# A nanobody against a bacterial conserved domain protein

The target is a bacterial protein known as Conserved domain protein.

Target sequence: MQLRYPIDLTIEEYNEQKAWEHAELDHCPFHPEGGCDLARHGTYPRKFPEYCLVPRWYCPSAHKTISLLPDFLASRFPEL

Starting nanobody: EVQLVESGGGLVQAGGSLRLSCVASGIGADIDNMAWYRQPPGNERDWVATISRRQILYADSVKGRFTVSRDNAKNTLYLQMNSLEPEDTATYYCWDWDKKIWGQGTLVTVSS

Co-folded model of the target and the binder:
Amino acid sequence: MQLRYPIDLTIEEYNEQKAWEHAELDHCPFHPEGGCDLARHGTYPRKFPEYCLVPRWYCPSAHKTISLLPDFLASRFPEL
Amino acid sequence: EVQLVESGGGLVQAGGSLRLSCVASGIGADIDNMAWYRQPPGNERDWVATISRRQILYADSVKGRFTVSRDNAKNTLYLQMNSLEPEDTATYYCWDWDKKIWGQGTLVTVSS
């Protein structure tokens, strides 16, 4: 699941600040009432428009990953 | 006790726009940490957007077509929905993350 993250940084500023380290996901979208063990699950790289890291969480109860995509990144196509 | 009441739903043609409102009322009411969810007919309730004190997040499916905002003076949460598609047809609910309360829902129907 990819969430759009409106951020007032350019991709260059995002990389310089390592802004993926400060991204937070306080609440699980799949479990609004709680009761899941949503946890930070590392990062993965994107290459366009420029190399950067995307923060990721995992929800064990839903068996799904959640990524916060800064607005300067395109959504991932299913075949990719 | 706090109550959330959505309004602004209705029938709209594809490509149209609607603005939904969620009014929080009662002692201790606030809109500090809120979300919009939607439930398509015959489907599970899906997350649409979050607006908290620190960040705003959107589901990828609303791709900059939807904008969440709030007016603290009126204890009102808004969802501006533009470029509506038939897939946006659902009952829309506001949710308070802190108080764990749902609104009653407002129906949005998008016809082609």

Every structure here, and every verdict on binding, is computed rather than measured.

## CDR2 and CDR3

Problem: Might the nanobody's Q55N mutant be expected to bind the target more poorly?

Solution: No; binding should be similar. In CDR2, Q55 hydrogen-bonds to the backbone of target E24, which the shorter asparagine only grazes, so that bond seems dispensable. The starting design remains the parent, the best design so far.

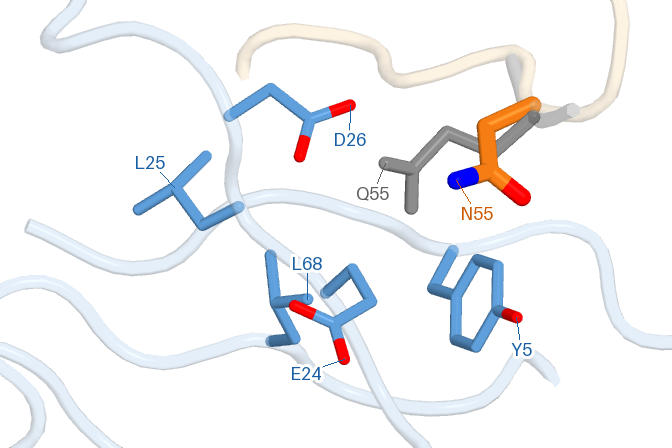
Q55N near target Y5, E24 and D26, with the old side chain gray, the new one orange and target residues blue. The close-ups each come from a single predicted structure, whose polar contacts are dashed; the description keeps to bonds found in a majority of the models.

Problem: Which better describes the Y58R mutant: a stronger binder than the parent, or a weaker one?

Solution: Neither; it should bind equivalently. This CDR2 position keeps its backbone hydrogen bond to target R4 and trades packing against target P6 for a salt bridge with target D71. The exchange looks even, and Y58 stays.

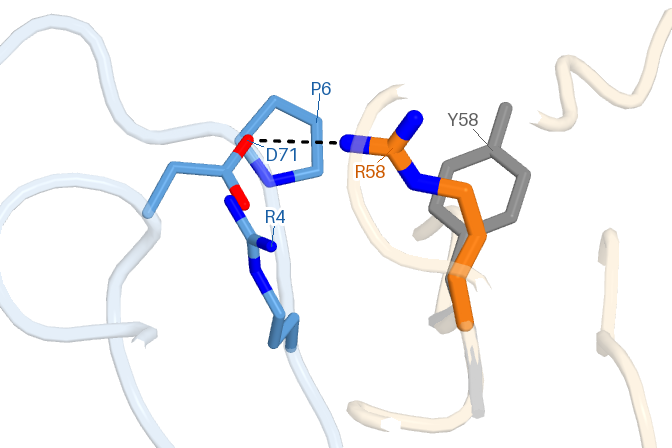
Y58R beside target R4, P6 and D71.

Problem: For binding, is L57Y with W95N an upgrade or a downgrade?

Solution: A large predicted downgrade. The parent's L57 rests against target Y5 and L68, and its W95, in CDR3, against target P32 and E33. The mutant cannot be placed reliably; crowding at 57 or the lost ring at 95 could be responsible.

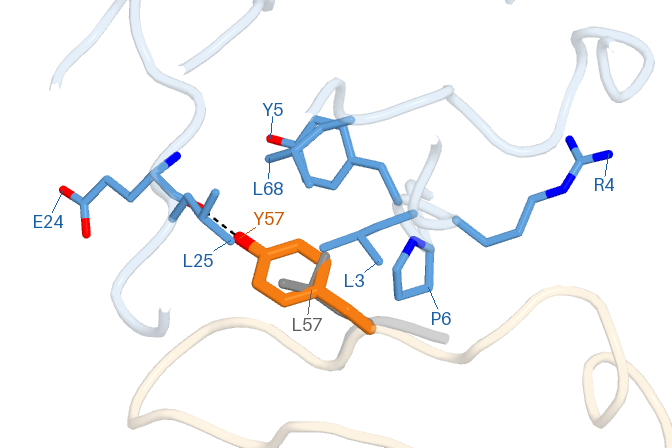
L57Y among target Y5, L25 and L68.

Problem: Could you assess whether L57F with K100Q makes a better or a worse binder?

Solution: A far worse one, by prediction, with no dependable bound structure. K100, in CDR3, only brushes target E33, so suspicion falls on phenylalanine, which may not fit against target Y5 and L68.

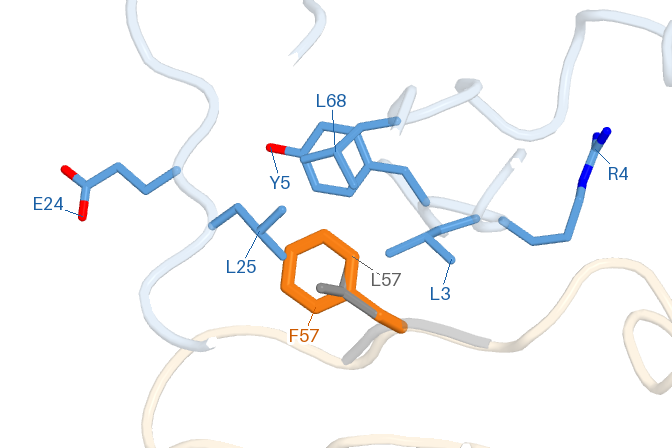
L57F overlaid on the parent's pose, near target Y5, L25 and L68.

Problem: Might I56L be expected to weaken binding?

Solution: No; binding should be similar. In CDR2, I56 skims target R4, Y5 and P6, while leucine settles against that proline. The contact apparently adds little, and the parent is unchanged.

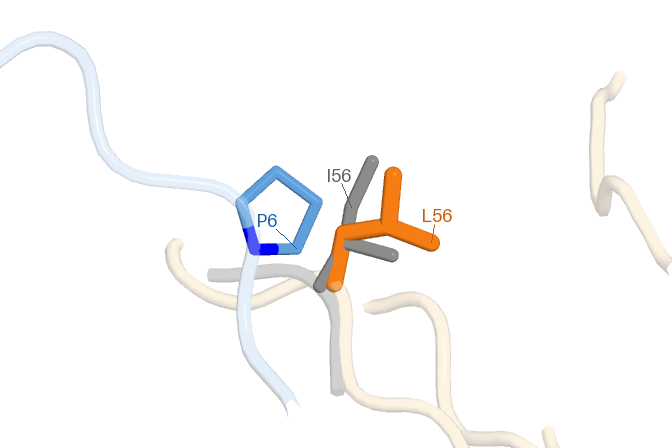
I56L beside target P6.

Problem: Is the mutant with R54F and W97Q stronger than the parent, or weaker?

Solution: Much weaker, in the prediction. Phenylalanine cannot reproduce the salt bridges from CDR2's R54 to target E24 and D26, and glutamine lacks the broad ring that CDR3's W97 lays against target H27 and P32. With the mutant's placement uncertain, either loss could matter.

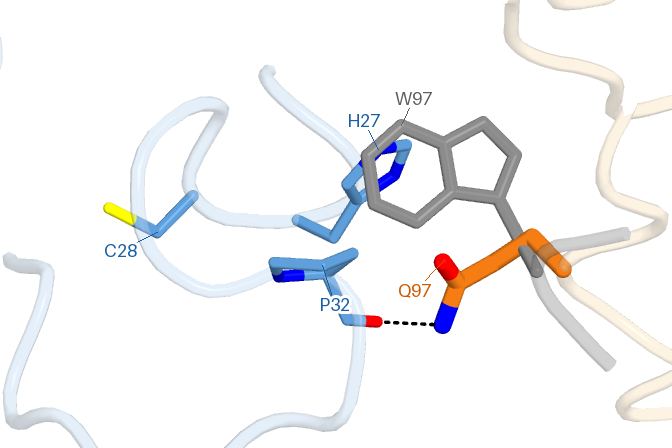
W97Q near target H27, C28 and P32.

Problem: Is Q55K with W97S an upgrade or a downgrade?

Solution: A steep downgrade is expected, and no trustworthy complex emerges. Since the bond from binder Q55 to target E24 seemed dispensable earlier, shrinking W97 is the likelier cause, though lysine may contribute.

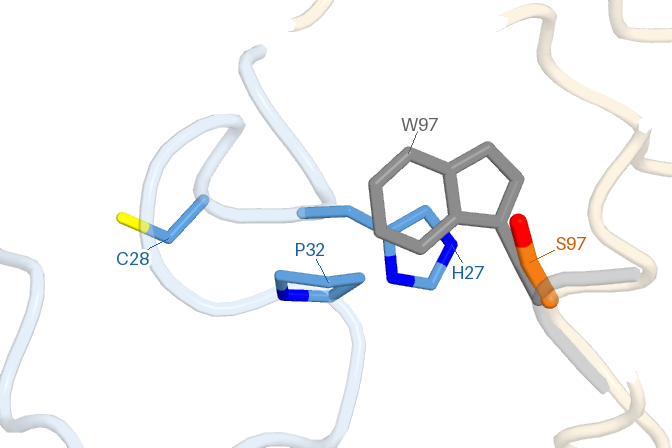
W97S overlaid on the parent's pose, near target H27 and P32.

Problem: Would you judge Q55S with W97I to make a better or a worse binder?

Solution: A much worse binder is predicted, its contacts unresolved. Isoleucine is hydrophobic but may not cover target H27 and P32 as a flat ring does. Serine's share of the loss is unknown.

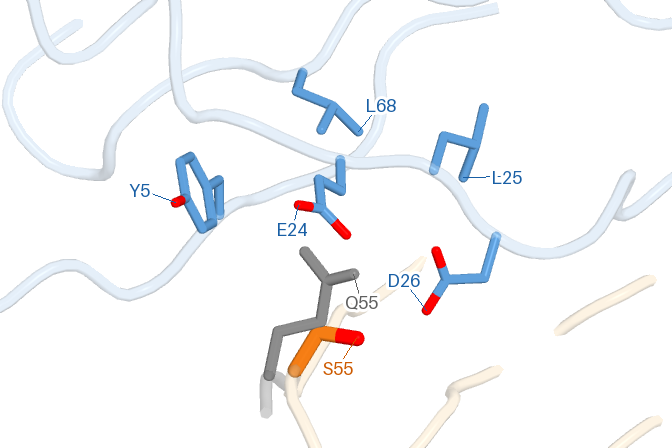
Q55S overlaid on the parent's pose, near target E24 and D26.

## Around the target's N-terminal strand

Problem: Might the mutant with L57F and Y58G bind more poorly?

Solution: Yes, far poorer binding is expected, with no reliable docked arrangement. Phenylalanine again adds bulk beside target Y5 and L68, while glycine removes the ring against target P6 and may loosen the backbone pairing with target R4.

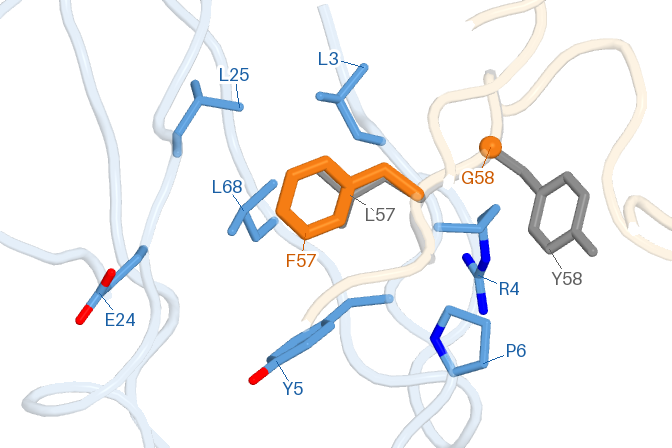
L57F and Y58G overlaid on the parent's pose, near target R4, Y5, P6 and L68.

Problem: Which better describes L57N with Y58F: stronger or weaker?

Solution: Weaker, as computed, and its position on the target is unclear. Y58F removes only a hydroxyl, so polar asparagine beside the hydrophobic surface of target Y5 and L68 is the more plausible cause.

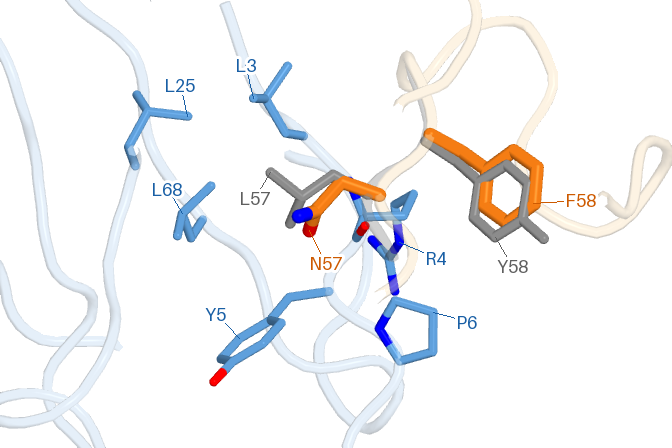
L57N and Y58F overlaid on the parent's pose, near target Y5, P6 and L68.

Problem: For binding, is I31V with Y58W an upgrade or a downgrade?

Solution: A predicted upgrade, and the new parent. Binder W58 keeps the backbone bond and spreads across target R4, Y5 and P6, although binder D60 loses a hydrogen bond to target S75. Position 31, in CDR1, makes no lasting contact either way, so the larger ring is the likelier contributor, though untested alone.

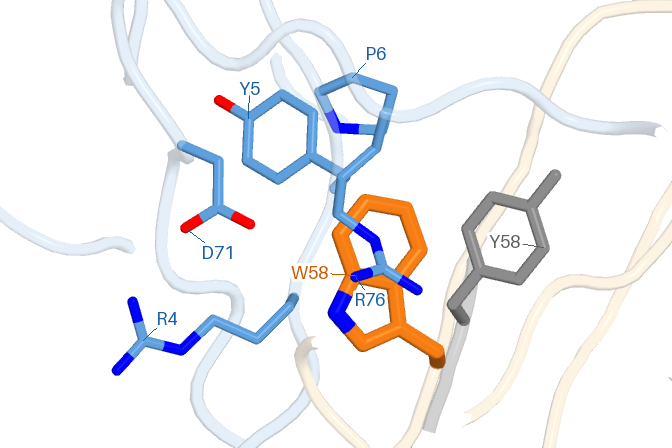
Y58W beside target R4, Y5 and P6.

Problem: Could you assess whether R54T with W58Y makes a better or a worse binder?

Solution: A worse one, by prediction. Threonine gives up the salt bridges to target E24 and D26, and tyrosine's packing retreats to target P6. Binder D60 regains its bond to target S75, apparently without making up the difference.

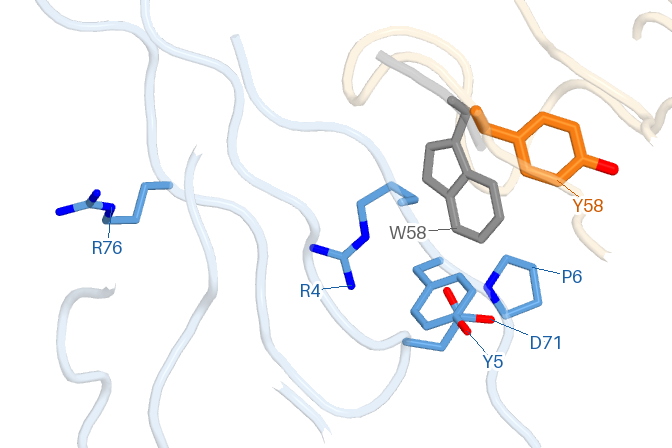
W58Y beside target R4, Y5 and P6.

Problem: Might the A59I mutant be expected to bind more poorly?

Solution: No; it should bind better, and it becomes the parent. In CDR2, A59 hardly reaches target Q2, whereas isoleucine meets the hydrophobic target M1, plausibly burying more surface. Elsewhere, binder I56 settles onto target P6, and binder W102 loses its hydrogen bond to target E33.

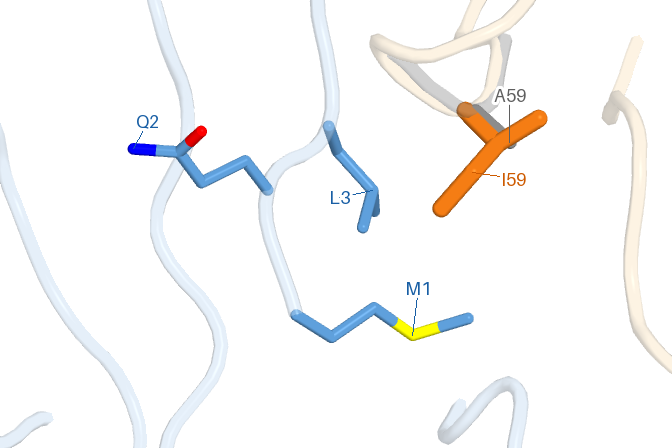
A59I beside target M1, Q2 and L3.

Problem: Is the mutant with N33G and I56V stronger than the parent, or weaker?

Solution: Stronger, as modelled, and both mutations carry forward. Glycine drops CDR1's hydrogen bond to target H27, while valine stays against target P6. Binder R54 and Q55 now press on target D26. Binder K63 loses its salt bridge to target D71 but also leaves the like-charged target R4. These mixed changes offer no single explanation.

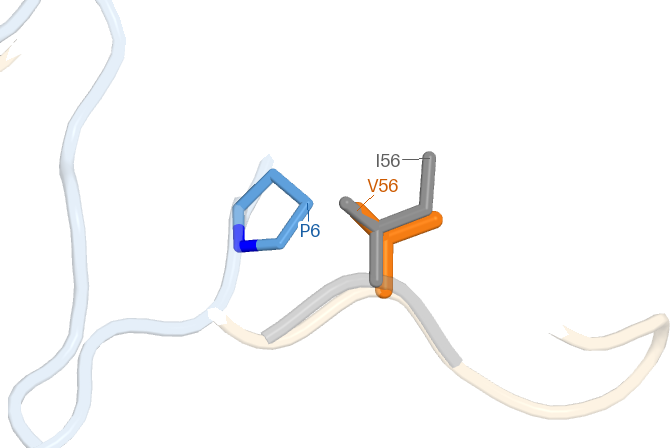
I56V beside target P6.

## The acidic loop and the hydrophobic contacts

Problem: Is R54Y with L57I an upgrade or a downgrade?

Solution: A large predicted downgrade, without a convincing complex. Tyrosine removes the positive charge facing target E24 and D26, and isoleucine, branching nearer the backbone than leucine, may fit target Y5 and L68 less well.

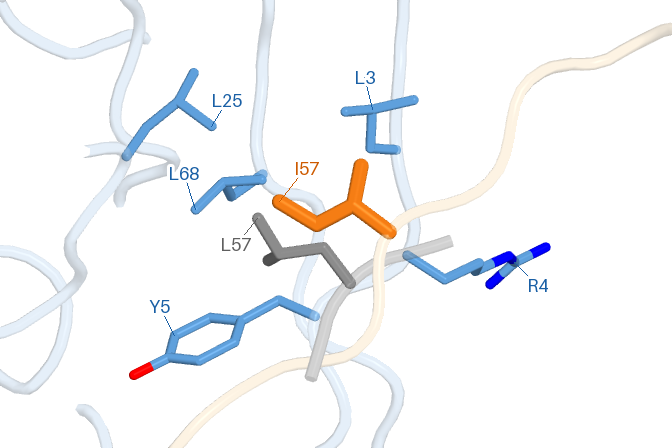
L57I among target Y5, L25 and L68.

Problem: Would you judge R54E with W95Q to make a better or a worse binder?

Solution: A far worse binder is expected. Its placement is uncertain, but glutamate would probably repel target E24 and D26, and glutamine removes the aromatic surface against target P32 and E33.

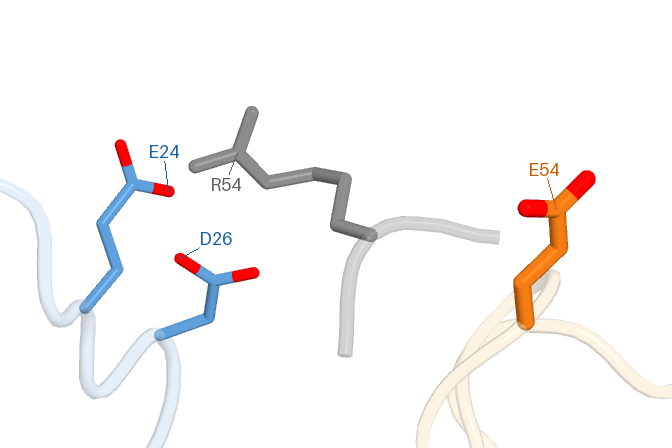
R54E overlaid on the parent's pose, near target E24 and D26.

Problem: Might L57E with I59V be expected to weaken binding?

Solution: Yes, much poorer binding is predicted, with no reliable geometry. Burying a charge against target Y5 and L68 is probably costly, and the shorter valine may offer less to target M1.

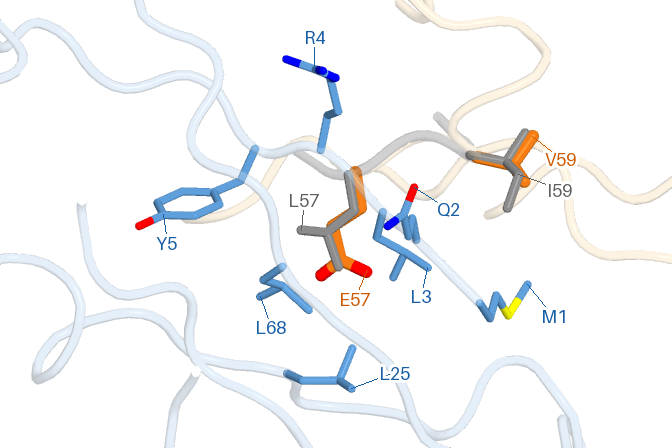
L57E and I59V overlaid on the parent's pose, near target M1, Y5 and L68.

Problem: Which better describes Q55G with W97F: stronger or weaker?

Solution: Much weaker, as computed, and its contacts are uncertain. The parent's Q55 now hydrogen-bonds to the backbone of target E24 and D26 using a side chain that glycine lacks. Phenylalanine may also be too small to cover target H27 and P32.

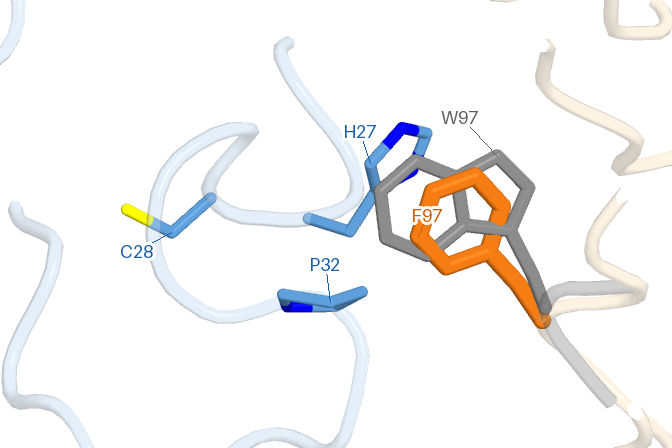
W97F near target H27, C28 and P32.

Problem: For binding, is L57V with I59A an upgrade or a downgrade?

Solution: A steep predicted downgrade, with no well-defined complex. Both side chains shrink, which could leave gaps against target Y5, L68 and M1. Alanine at 59 has already fared worse than isoleucine.

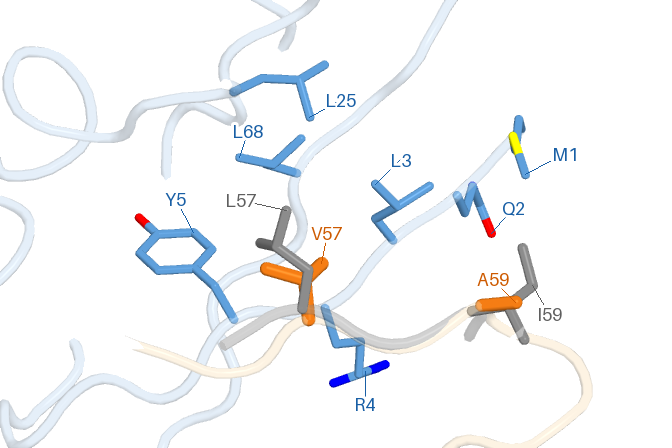
L57V and I59A overlaid on the parent's pose, near target M1, Y5 and L68.

## The whole interface

The best design carries I31V, N33G, I56V, Y58W and A59I. It is predicted to bind far better than the start, through a confidently modelled interface.

Final sequence: EVQLVESGGGLVQAGGSLRLSCVASGIGADVDGMAWYRQPPGNERDWVATISRRQVLWIDSVKGRFTVSRDNAKNTLYLQMNSLEPEDTATYYCWDWDKKIWGQGTLVTVSS

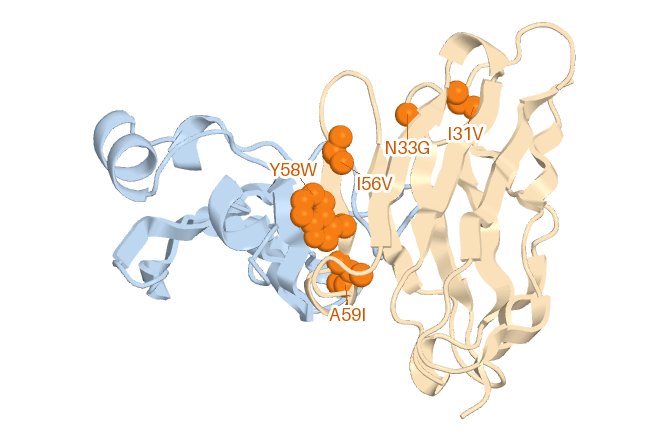
The final complex, target pale blue and binder pale orange, with side chains that differ from the start as orange spheres.

Along the target's first strand, the predictions favor backbone pairing, binder W58 with target R4 and binder D60 with target Q2, surrounded by hydrophobic packing. That means leucine at binder position 57, a broad ring at 58 and isoleucine at 59, while 56 accepts valine, leucine or isoleucine.

At the target's loop, they favor a positive binder R54 facing target E24 and D26, supported by hydrogen bonds from binder Q55. The binder's aromatic Y37, W95, W97 and W102 gather around target P32, and its W47 covers target M1, L3 and P29.

They argue against replacing binder R54, L57, W95 or W97. Every mutant that does so is predicted to bind worse, although each also carries a second mutation. The case is broadest for L57, where larger, smaller, differently branched, polar and charged replacements all accompany a predicted loss.